Mutating a minibinder against an FMN-binding domain-containing protein

The target is an FMN-binding domain-containing protein, possibly just one domain of it, and the binder is a helical miniprotein of 63 residues.

Target sequence: MALLFFSFSVNKISPRLQEKLNSAVQTTFEVEEFSLDLVSISSSLNGKTAIELGGENFFKVVQNEKLIGYAYLGEAPSMKDVFDYVVLFNTDLSIKKSKVLIYRENHGRQIGSQRWLKQFIGMGVDRVIRYGEDVDAIAGATISAKSMTKAVNDVLKSVGILKSEGIL

Starting binder: MEEERAELREFSEQLAAIWLRVAALLEAGSSSAEPEFERFYAFQRRNRRRRRELVELLREAAQ

Predicted starting complex, target first:
């Protein structure tokens, strides 16, 4: 029985990915209940950003009717597949935490370690991050680590554009 | 469907072959790999919705 077909097709986020996203928000912001409110972004602004925003992937994190941060849900390439990640932001648009939510191969799994990912914490929207200089290179994970670094760069640049346009 | 799962597997293997070549060039210090990495990264981004839709169709068909 495919009883949940319509709700899934509307959001285009699988139940497994939704569960991982929810857990990442709960643990990072230390909240039990919250909502993710989609940020609606015009097509003209998407032409100015380095990444696609406002499709179904950039959210306000709201607890008790108060904004507590933001979440960008993204996908980046690994060697043989793609992986899903989240970048969680403080209300001032600095990175609060990033997490790899689903990784689909063994090669490059090191990018999921908070030992490496913590290097992004506190970076603001005006930051340009250079792999191997501003964050450590990871031998044996070059593609995935470069991909994650580029993904974070693109997210920061795009969020910075939204900030400068007064949307955030 | 079995056909759609086979297409996803083939797509993934083709991507991995390209990435393996790019990774080898980057590890060897070749500057020629940086533009290729950027191009391939952009390609992956453009196609991510198509991939998710195909995966969902396969999941729904398998029940």
């Amino acid at each position: 029985m495919a009883l949940l077909f319509f709700s899934f097709s509307v959001n285009k986020i699988s139940p497994r990915l939704q569960e991982k996203l929810n857990s990442a928000v709960q643990t990072t912001f230390e909240v039990e209940e919250f909502s993710l409110d989609l940020v609606s972004i015009s097509s003209s602004l998407n032409g100015k950003t380095a990444i696609e925003l406002g499709g179904e992937n950039f959210f306000k994190v709201v607890q008790n009717e108060k904004l507590i941060g933001y979440a960008y849900l993204g996908e980046a390439p690994s060697m043989k597949d793609v992986f899903d990640y989240v970048v969680l932001f403080n209300t001032d648009l600095s990175i609060k935490k990033s997490k790899v939510l689903i990784y689909r191969e063994n090669h490059g799994r090191q990018i999921g370690s908070q030992r490496w990912l913590k290097q992004f914490i506190g970076m603001g929207v005006d930051r340009v991050i250079r792999y191997g200089e501003d964050v450590d290179a990871i031998a044996g994970a070059t593609i995935s680590a470069k991909s994650m670094t580029k993904a974070v760069n693109d997210v920061l640049k795009s969020v910075g554009i939204l900030k400068s346009e007064g949307i955030l | 469907m079995e056909e759609e799962r086979a297409e996803l597997r083939e797509f993934s293997e083709q991507l991995a072959a390209i990435w393996l070549r790019v990774a080898a060039l980057l590890e060897a210090g070749s500057s020629s790999a940086e533009p290729e990495f950027e191009r391939f990264y952009a390609f992956q981004r453009r196609n991510r919705r198509r991939r998710r839709e195909l995966v969902e169709l396969l999941r729904e068909a398998a029940q």

The site combines a target strand and loop, from Glu75 to Val82, with a helix bearing Thr142, Ile143, Lys146, Ser147 and Lys150. It offers nonpolar surface at Pro77, Met79 and Ile143, with charged side chains around it. All structures and binding outcomes here are computed predictions, with no experimental measurements behind them.

Each design is made from the best one so far, called the reference, and compared with it. Mutations carry forward only when a design becomes the new reference.

1. Q: Does mutating tryptophan 19 to isoleucine and arginine 49 to asparagine make this binder stickier to the target? A: No, it is predicted to be less sticky. In the reference, the binder's Trp19, on helix 1, rests against the target's Pro77, Met79 and Ile143, while Arg49, on helix 2, has no lasting partner. The variant cannot be placed reliably. Isoleucine may be too small to replace the ring, though neither mutation is tested alone.

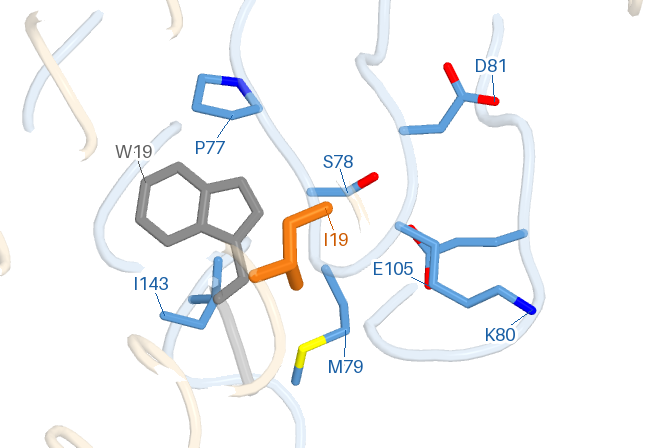
Tryptophan 19 to isoleucine, overlaid on the reference pose near Pro77, Met79 and Ile143, with the old side chain gray, the new one orange and target residues blue. Dashes in these pictures mark polar contacts in a single prediction; the text follows the consensus of the predictions, so the two can differ.

2. Q: How does mutating glutamate 4 to glutamine and glutamate 34 to aspartate rate as a modification to binding? A: Harmful, by prediction. The binder's Glu4 makes no regular contact, but Glu34, on helix 2, forms a salt bridge with the target's Lys146. Aspartate keeps the charge with shorter reach and lower helix propensity. Either could matter, but the variant's position is too uncertain to tell.

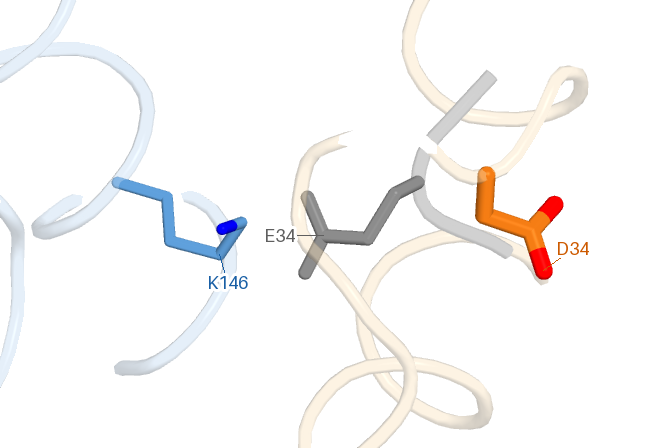
Glutamate 34 to aspartate, overlaid on the reference pose beside the target's Lys146.

3. Q: With tyrosine 41 to glutamine and arginine 59 to phenylalanine, in which direction does binding move, if any? A: Downward: modelled binding deteriorates. The binder's Tyr41, on helix 2, lies against the target's Pro77, Ser147, Lys150 and Ala151 and hydrogen-bonds to the Ala151 backbone. Arg59 has no stable contact. No clear binding arrangement emerges, plausibly because glutamine lacks the broad ring that spans the target's strand and helix.

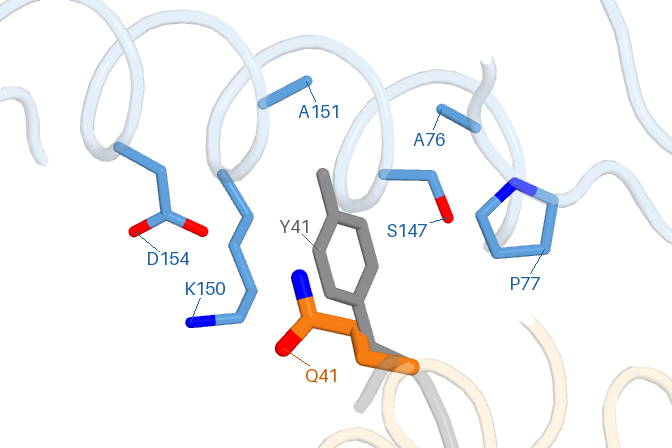
Tyrosine 41 to glutamine, overlaid on the reference pose among the target's Pro77, Ser147, Lys150 and Ala151.

4. Q: Does the variant with leucine 20 to tyrosine and arginine 48 to lysine bind more tightly than the reference? A: No; predicted binding is weaker. The binder's Leu20 touches the target's Met79, and Arg48 leans on the target's Glu75. Tyrosine adds bulk, while lysine keeps the charge but loses arginine's flat head. Without a dependable model of the complex, their effects cannot be separated.

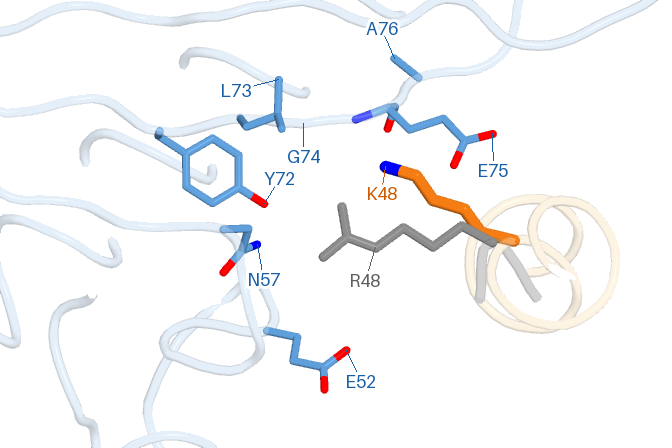
Arginine 48 to lysine, overlaid on the reference pose near the target's Gly74, Glu75 and Ala76.

5. Q: True or false: the variant with arginine 49 to histidine and arginine 52 to phenylalanine binds less tightly than the reference. A: True, it is expected to bind less tightly. The binder's Arg52, on helix 2, forms salt bridges with the target's Glu75 and Asp84, whereas Arg49 holds no steady contact. The variant's docking is uncertain. Phenylalanine cannot pair with these acidic groups, which may explain the loss.

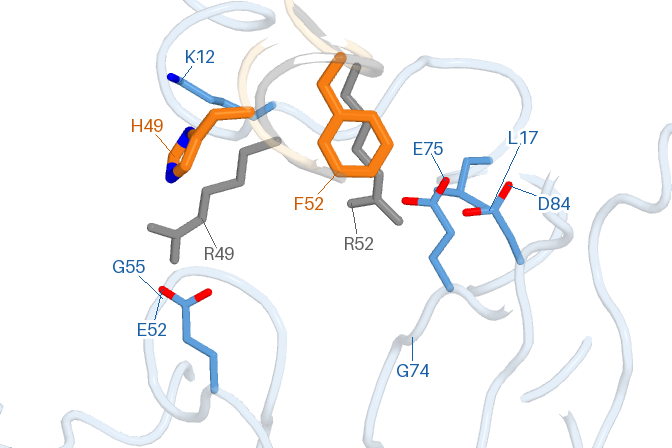
Arginine 52 to phenylalanine and arginine 49 to histidine, overlaid on the reference pose near the target's Glu75 and Asp84.

6. Q: So if I introduce tyrosine 41 to valine and glutamate 56 to arginine, does binding go down? A: Yes, it drops in the prediction. The binder's Glu56 has no regular target partner, so suspicion falls on Tyr41. Valine is nonpolar but short, and probably cannot reach from the target's Pro77 across to Lys150. The variant finds no convincing placement.

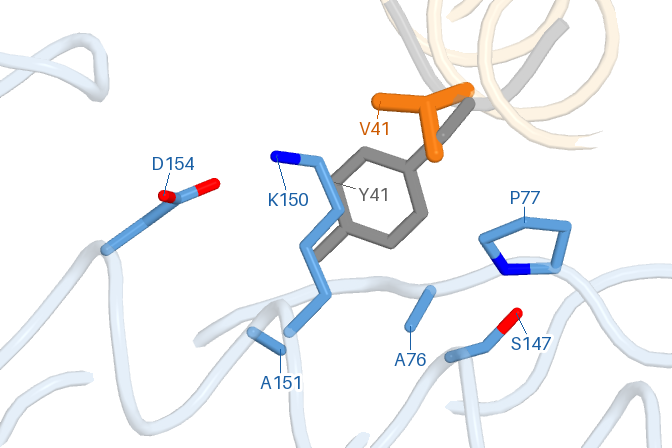
Tyrosine 41 to valine, overlaid on the reference pose near the target's Pro77, Ser147 and Lys150.

7. Q: Does phenylalanine 40 to tyrosine make this binder stickier? A: No, it is modelled as less sticky. The binder's Phe40, on helix 2, has no consistent target contact in this reference, yet adding a hydroxyl leaves the complex poorly defined. The contacts do not explain this result.

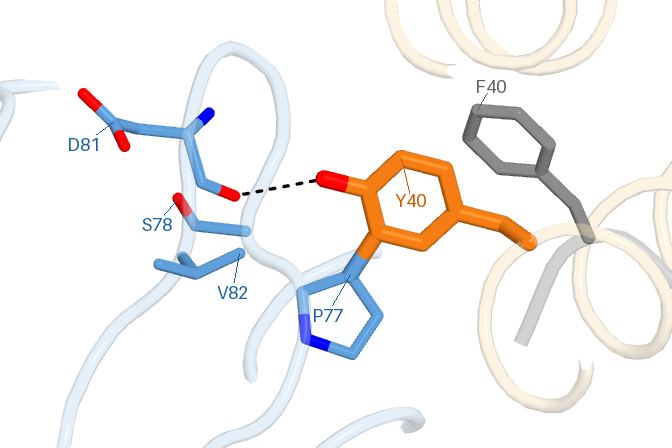
Phenylalanine 40 to tyrosine near the target's Pro77, Ser78, Asp81 and Val82.

8. Q: How does tryptophan 19 to phenylalanine rate as a modification to binding? A: Beneficial, by prediction, and this design becomes the reference. The binder's Phe19 keeps the target's Met79 and Ile143 but gives up Pro77, and the binder shifts. Its Leu15 now meets the target's Lys80, its Gln44 hydrogen-bonds to the Ser78 backbone, and its Arg48 reaches Val82. The smaller ring seems to allow a better seating while still covering nonpolar surface.

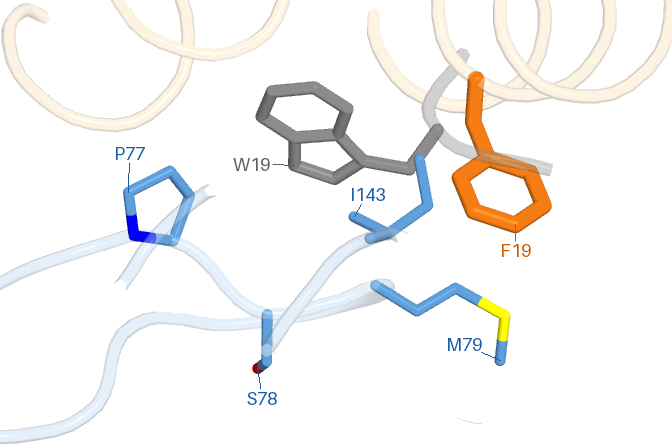
Tryptophan 19 to phenylalanine beside the target's Pro77, Met79 and Ile143.

9. Q: With alanine 16 to phenylalanine and phenylalanine 40 to tyrosine, in which direction does binding move, if any? A: Sharply downward in the prediction. The binder's Ala16, on helix 1, has no steady partner, but in the shifted arrangement Phe40 sits against the target's Pro77 and Ile143. The variant has no trustworthy placement. A hydroxyl may be unwelcome at that nonpolar spot, although this pair cannot establish it.

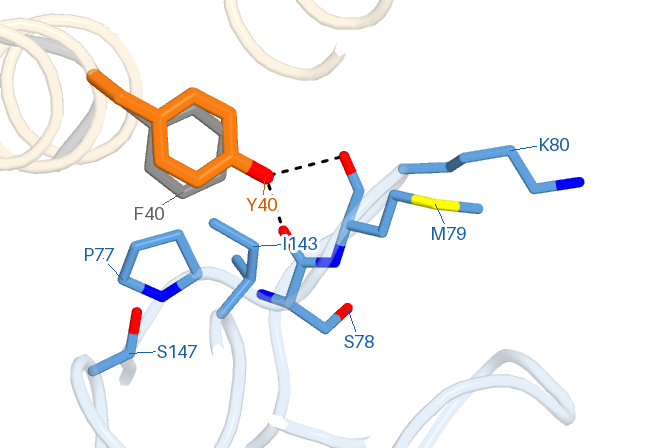
Phenylalanine 40 to tyrosine near the target's Pro77, Met79 and Ile143.

10. Q: Does the variant with phenylalanine 40 to tyrosine and tyrosine 41 to valine bind more tightly than the reference? A: No; computed binding is much weaker. These neighboring binder rings both touch the target's Pro77, with Phe40 extending to Ile143 and Tyr41 to Ser147 and Lys150. Making one more polar and removing the other probably disrupts the middle of the interface, and no reliable complex results.

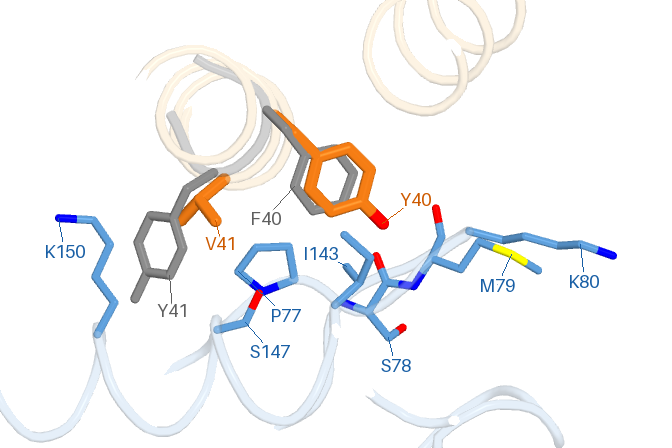
Phenylalanine 40 to tyrosine and tyrosine 41 to valine, overlaid on the reference pose near the target's Pro77, Ile143, Ser147 and Lys150.

11. Q: True or false: the variant with leucine 26 to methionine and arginine 48 to serine binds less tightly than the reference. A: False; it is predicted to bind more tightly, and both mutations enter the reference. On helix 1, Leu26 touches the target's Lys146, whereas Met26 settles against Thr142 and Ile143. The binder's Ser48 replaces arginine's salt bridge to the target's Glu75 with a hydrogen bond and still touches Val82. The binder's Gln44 loses its bond to the target's Ser78 backbone. Flexible methionine may fit the helix surface better, but either mutation could supply the gain.

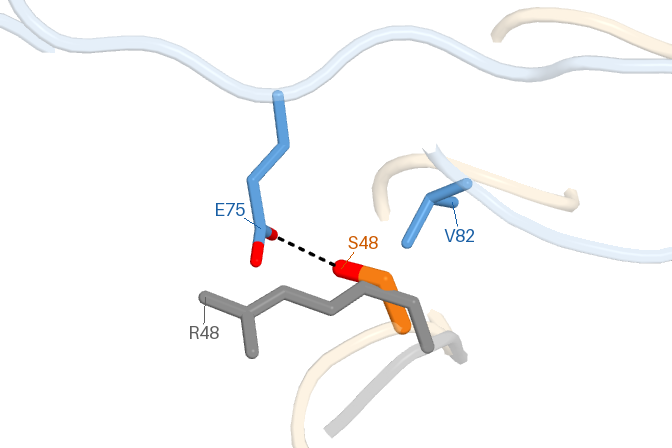
Arginine 48 to serine beside the target's Glu75 and Val82.

12. Q: So if I introduce tyrosine 41 to methionine, does binding go down? A: Yes, predicted binding drops steeply. The binder's Tyr41 covers the target's Pro77, Ser147 and Lys150, and with methionine the binder has no well-defined position. Since this mutation stands alone, it suggests that a long nonpolar chain cannot substitute for tyrosine's flat, rigid ring.

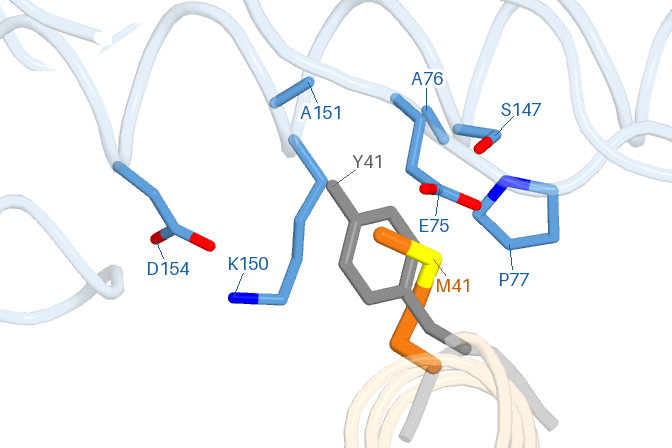
Tyrosine 41 to methionine among the target's Pro77, Ser147, Lys150 and Ala151.

13. Q: Does tyrosine 41 to valine, by itself, make this binder stickier? A: No, it is expected to be far less sticky. Deprived of the ring against the target's Pro77, Ser147 and Lys150, the binder again fails to dock convincingly. Valine is therefore costly without any companion mutation, which supports it as a cause in designs 6 and 10.

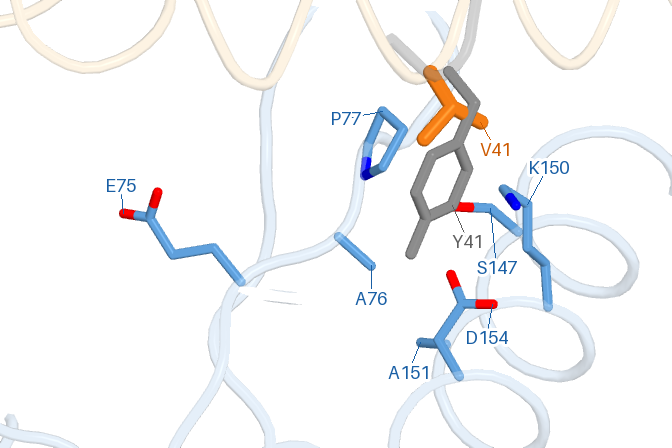
Tyrosine 41 to valine among the target's Ala76, Pro77, Ser147 and Lys150.

14. Q: How does phenylalanine 40 to tyrosine, alone on the present reference, rate as a modification? A: Very harmful, by prediction. The binder's Tyr40 retains phenylalanine's contacts with the target's Pro77 and Ile143 and adds hydrogen bonds to the backbone of Ser78 and Met79. Those contacts do not account for the loss. Perhaps burying the hydroxyl costs more than its bonds repay, or it strains the fit.

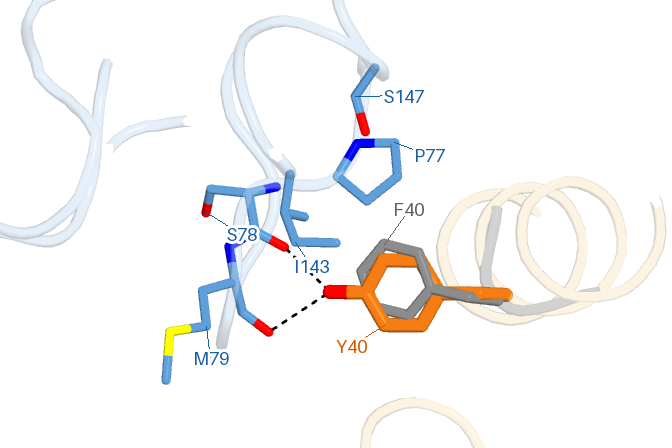
Phenylalanine 40 to tyrosine beside the target's Pro77, Ser78, Met79 and Ile143.

15. Q: With valine 22 to serine, in which direction does binding move, if any? A: Downward: modelled binding deteriorates greatly. The binder's Val22, on helix 1, only grazes the target's Ile143, and serine loses that touch. So light a contact hardly explains so large a drop. Valine may also shield the nonpolar patch from water or support neighboring binder side chains.

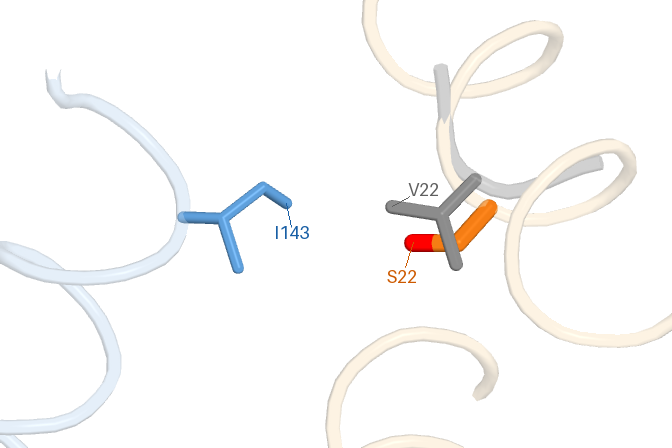
Valine 22 to serine next to the target's Ile143.

16. Q: Does the variant with alanine 16 to phenylalanine and glutamine 44 to alanine bind more tightly than the reference? A: Yes, it is predicted to bind much more tightly and becomes the reference. Unlike alanine, the binder's Phe16 reaches the target's Met79 and Lys80. On helix 2, Ala44 stays against the target's Pro77 but lacks glutamine's hydrogen bond to the Asp81 backbone. The binder's Ser12 gains a hydrogen bond to the Lys80 backbone, and its Leu15 gains Pro77 and Met79. The new ring and the trimmed side chain may together let the loop nestle closer, though neither is isolated. Phe16 also appears in design 9, making Tyr40 the likelier problem there.

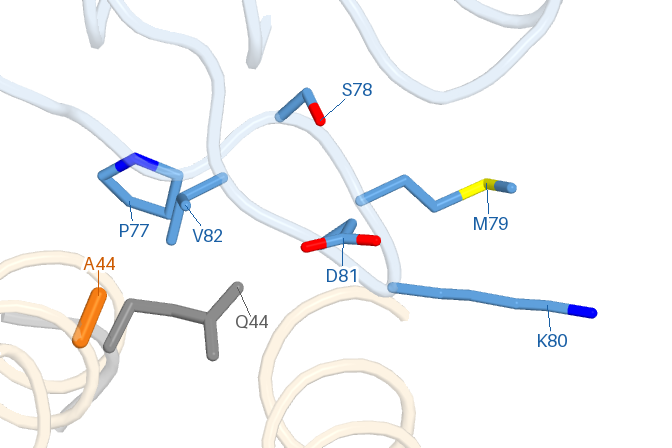
Glutamine 44 to alanine beside the target's Pro77, Ser78 and Asp81.

17. Q: True or false: the variant with phenylalanine 19 to leucine and glutamate 34 to tyrosine binds less tightly than the reference. A: True, far less tightly in the prediction. The binder's Phe19 contacts the target's Met79, His107 and Ile143, and its Glu34 pairs with Lys146. The variant gives up both the ring and the negative charge, and its placement is unresolved. Either loss could be responsible.

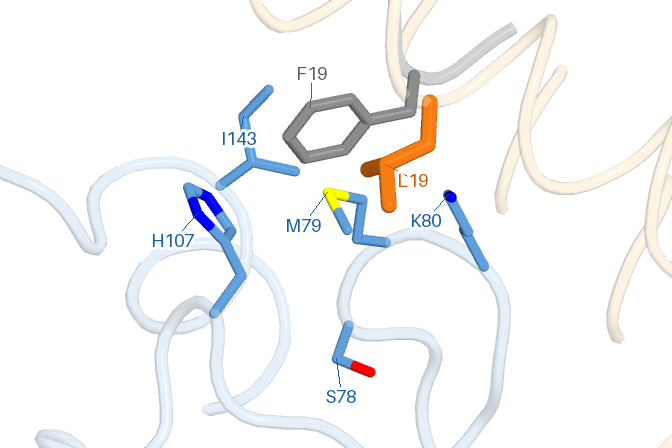
Phenylalanine 19 to leucine, overlaid on the reference pose near the target's Met79, His107 and Ile143.

18. Q: So if I introduce leucine 15 to valine and alanine 44 to glutamate, does binding go down? A: Yes, computed binding falls heavily. The binder's Leu15 lies along the target's Pro77, Met79, Lys80 and Asp81, while the shorter valine holds none of them. Glu44 still touches Pro77, but the binder's Ser12 and Phe16 lose their grip on the loop. The binder's Ser48 picks up the target's Val82, and its Arg52 comes near the like-charged Arg104. Helix 1 appears to loosen, whether from valine's short reach, glutamate's bulk and charge, or both.

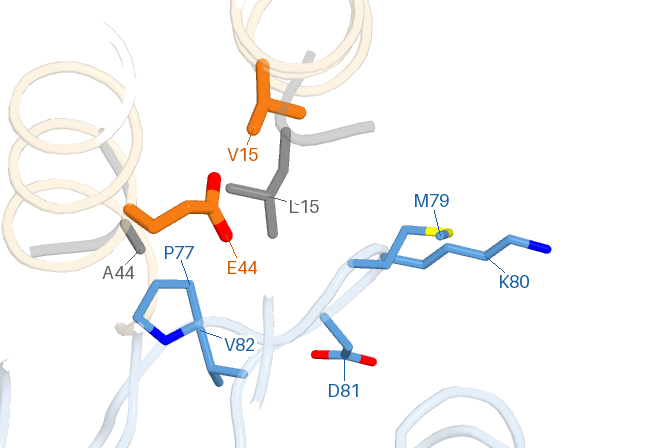
Leucine 15 to valine and alanine 44 to glutamate along the target's Pro77, Met79, Lys80 and Asp81.

The best design overall is design 16, with a confidently modelled interface and much better predicted binding than the start. It carries alanine 16 to phenylalanine, tryptophan 19 to phenylalanine, leucine 26 to methionine, glutamine 44 to alanine and arginine 48 to serine.

Final binder: MEEERAELREFSEQLFAIFLRVAALMEAGSSSAEPEFERFYAFARRNSRRRRELVELLREAAQ

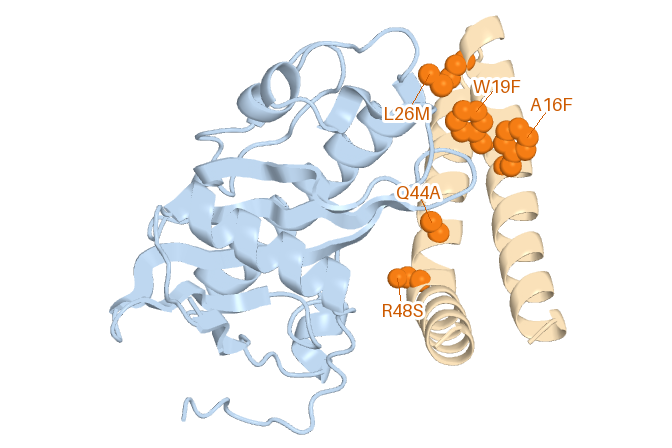
The whole final complex, with the target pale blue, the binder pale orange and side chains that differ from the start shown as orange spheres.

For this target, the predictions favor close nonpolar cover of Pro77, Met79 and Ile143. Binder helix 1 supplies Leu15 and Phe16 along the loop, Phe19 between Met79 and Ile143, and Val22 and Met26 against the target helix. Helix 2 supplies the rings of Phe37, Phe40 and Tyr41, followed by a small Ala44 at Pro77. Single mutations give the clearest support for phenylalanine at 19 and 40, valine at 22 and tyrosine at 41.

Around this core, the favored design matches polar partners. Binder Glu34 and Glu38 pair with the target's Lys146 and Lys150, binder Ser48, Arg51 and Arg52 engage the target's Glu75, and binder Ser12 bonds to the Lys80 backbone.

The predictions argue against replacing the ring at binder position 41, adding a hydroxyl at 40, even one that makes hydrogen bonds, or putting serine at 22. More tentatively, since the evidence comes from paired mutations, they discourage aliphatic side chains at 19, shortening Leu15, placing glutamate at 44, and disturbing the salt bridges at 34 and 52.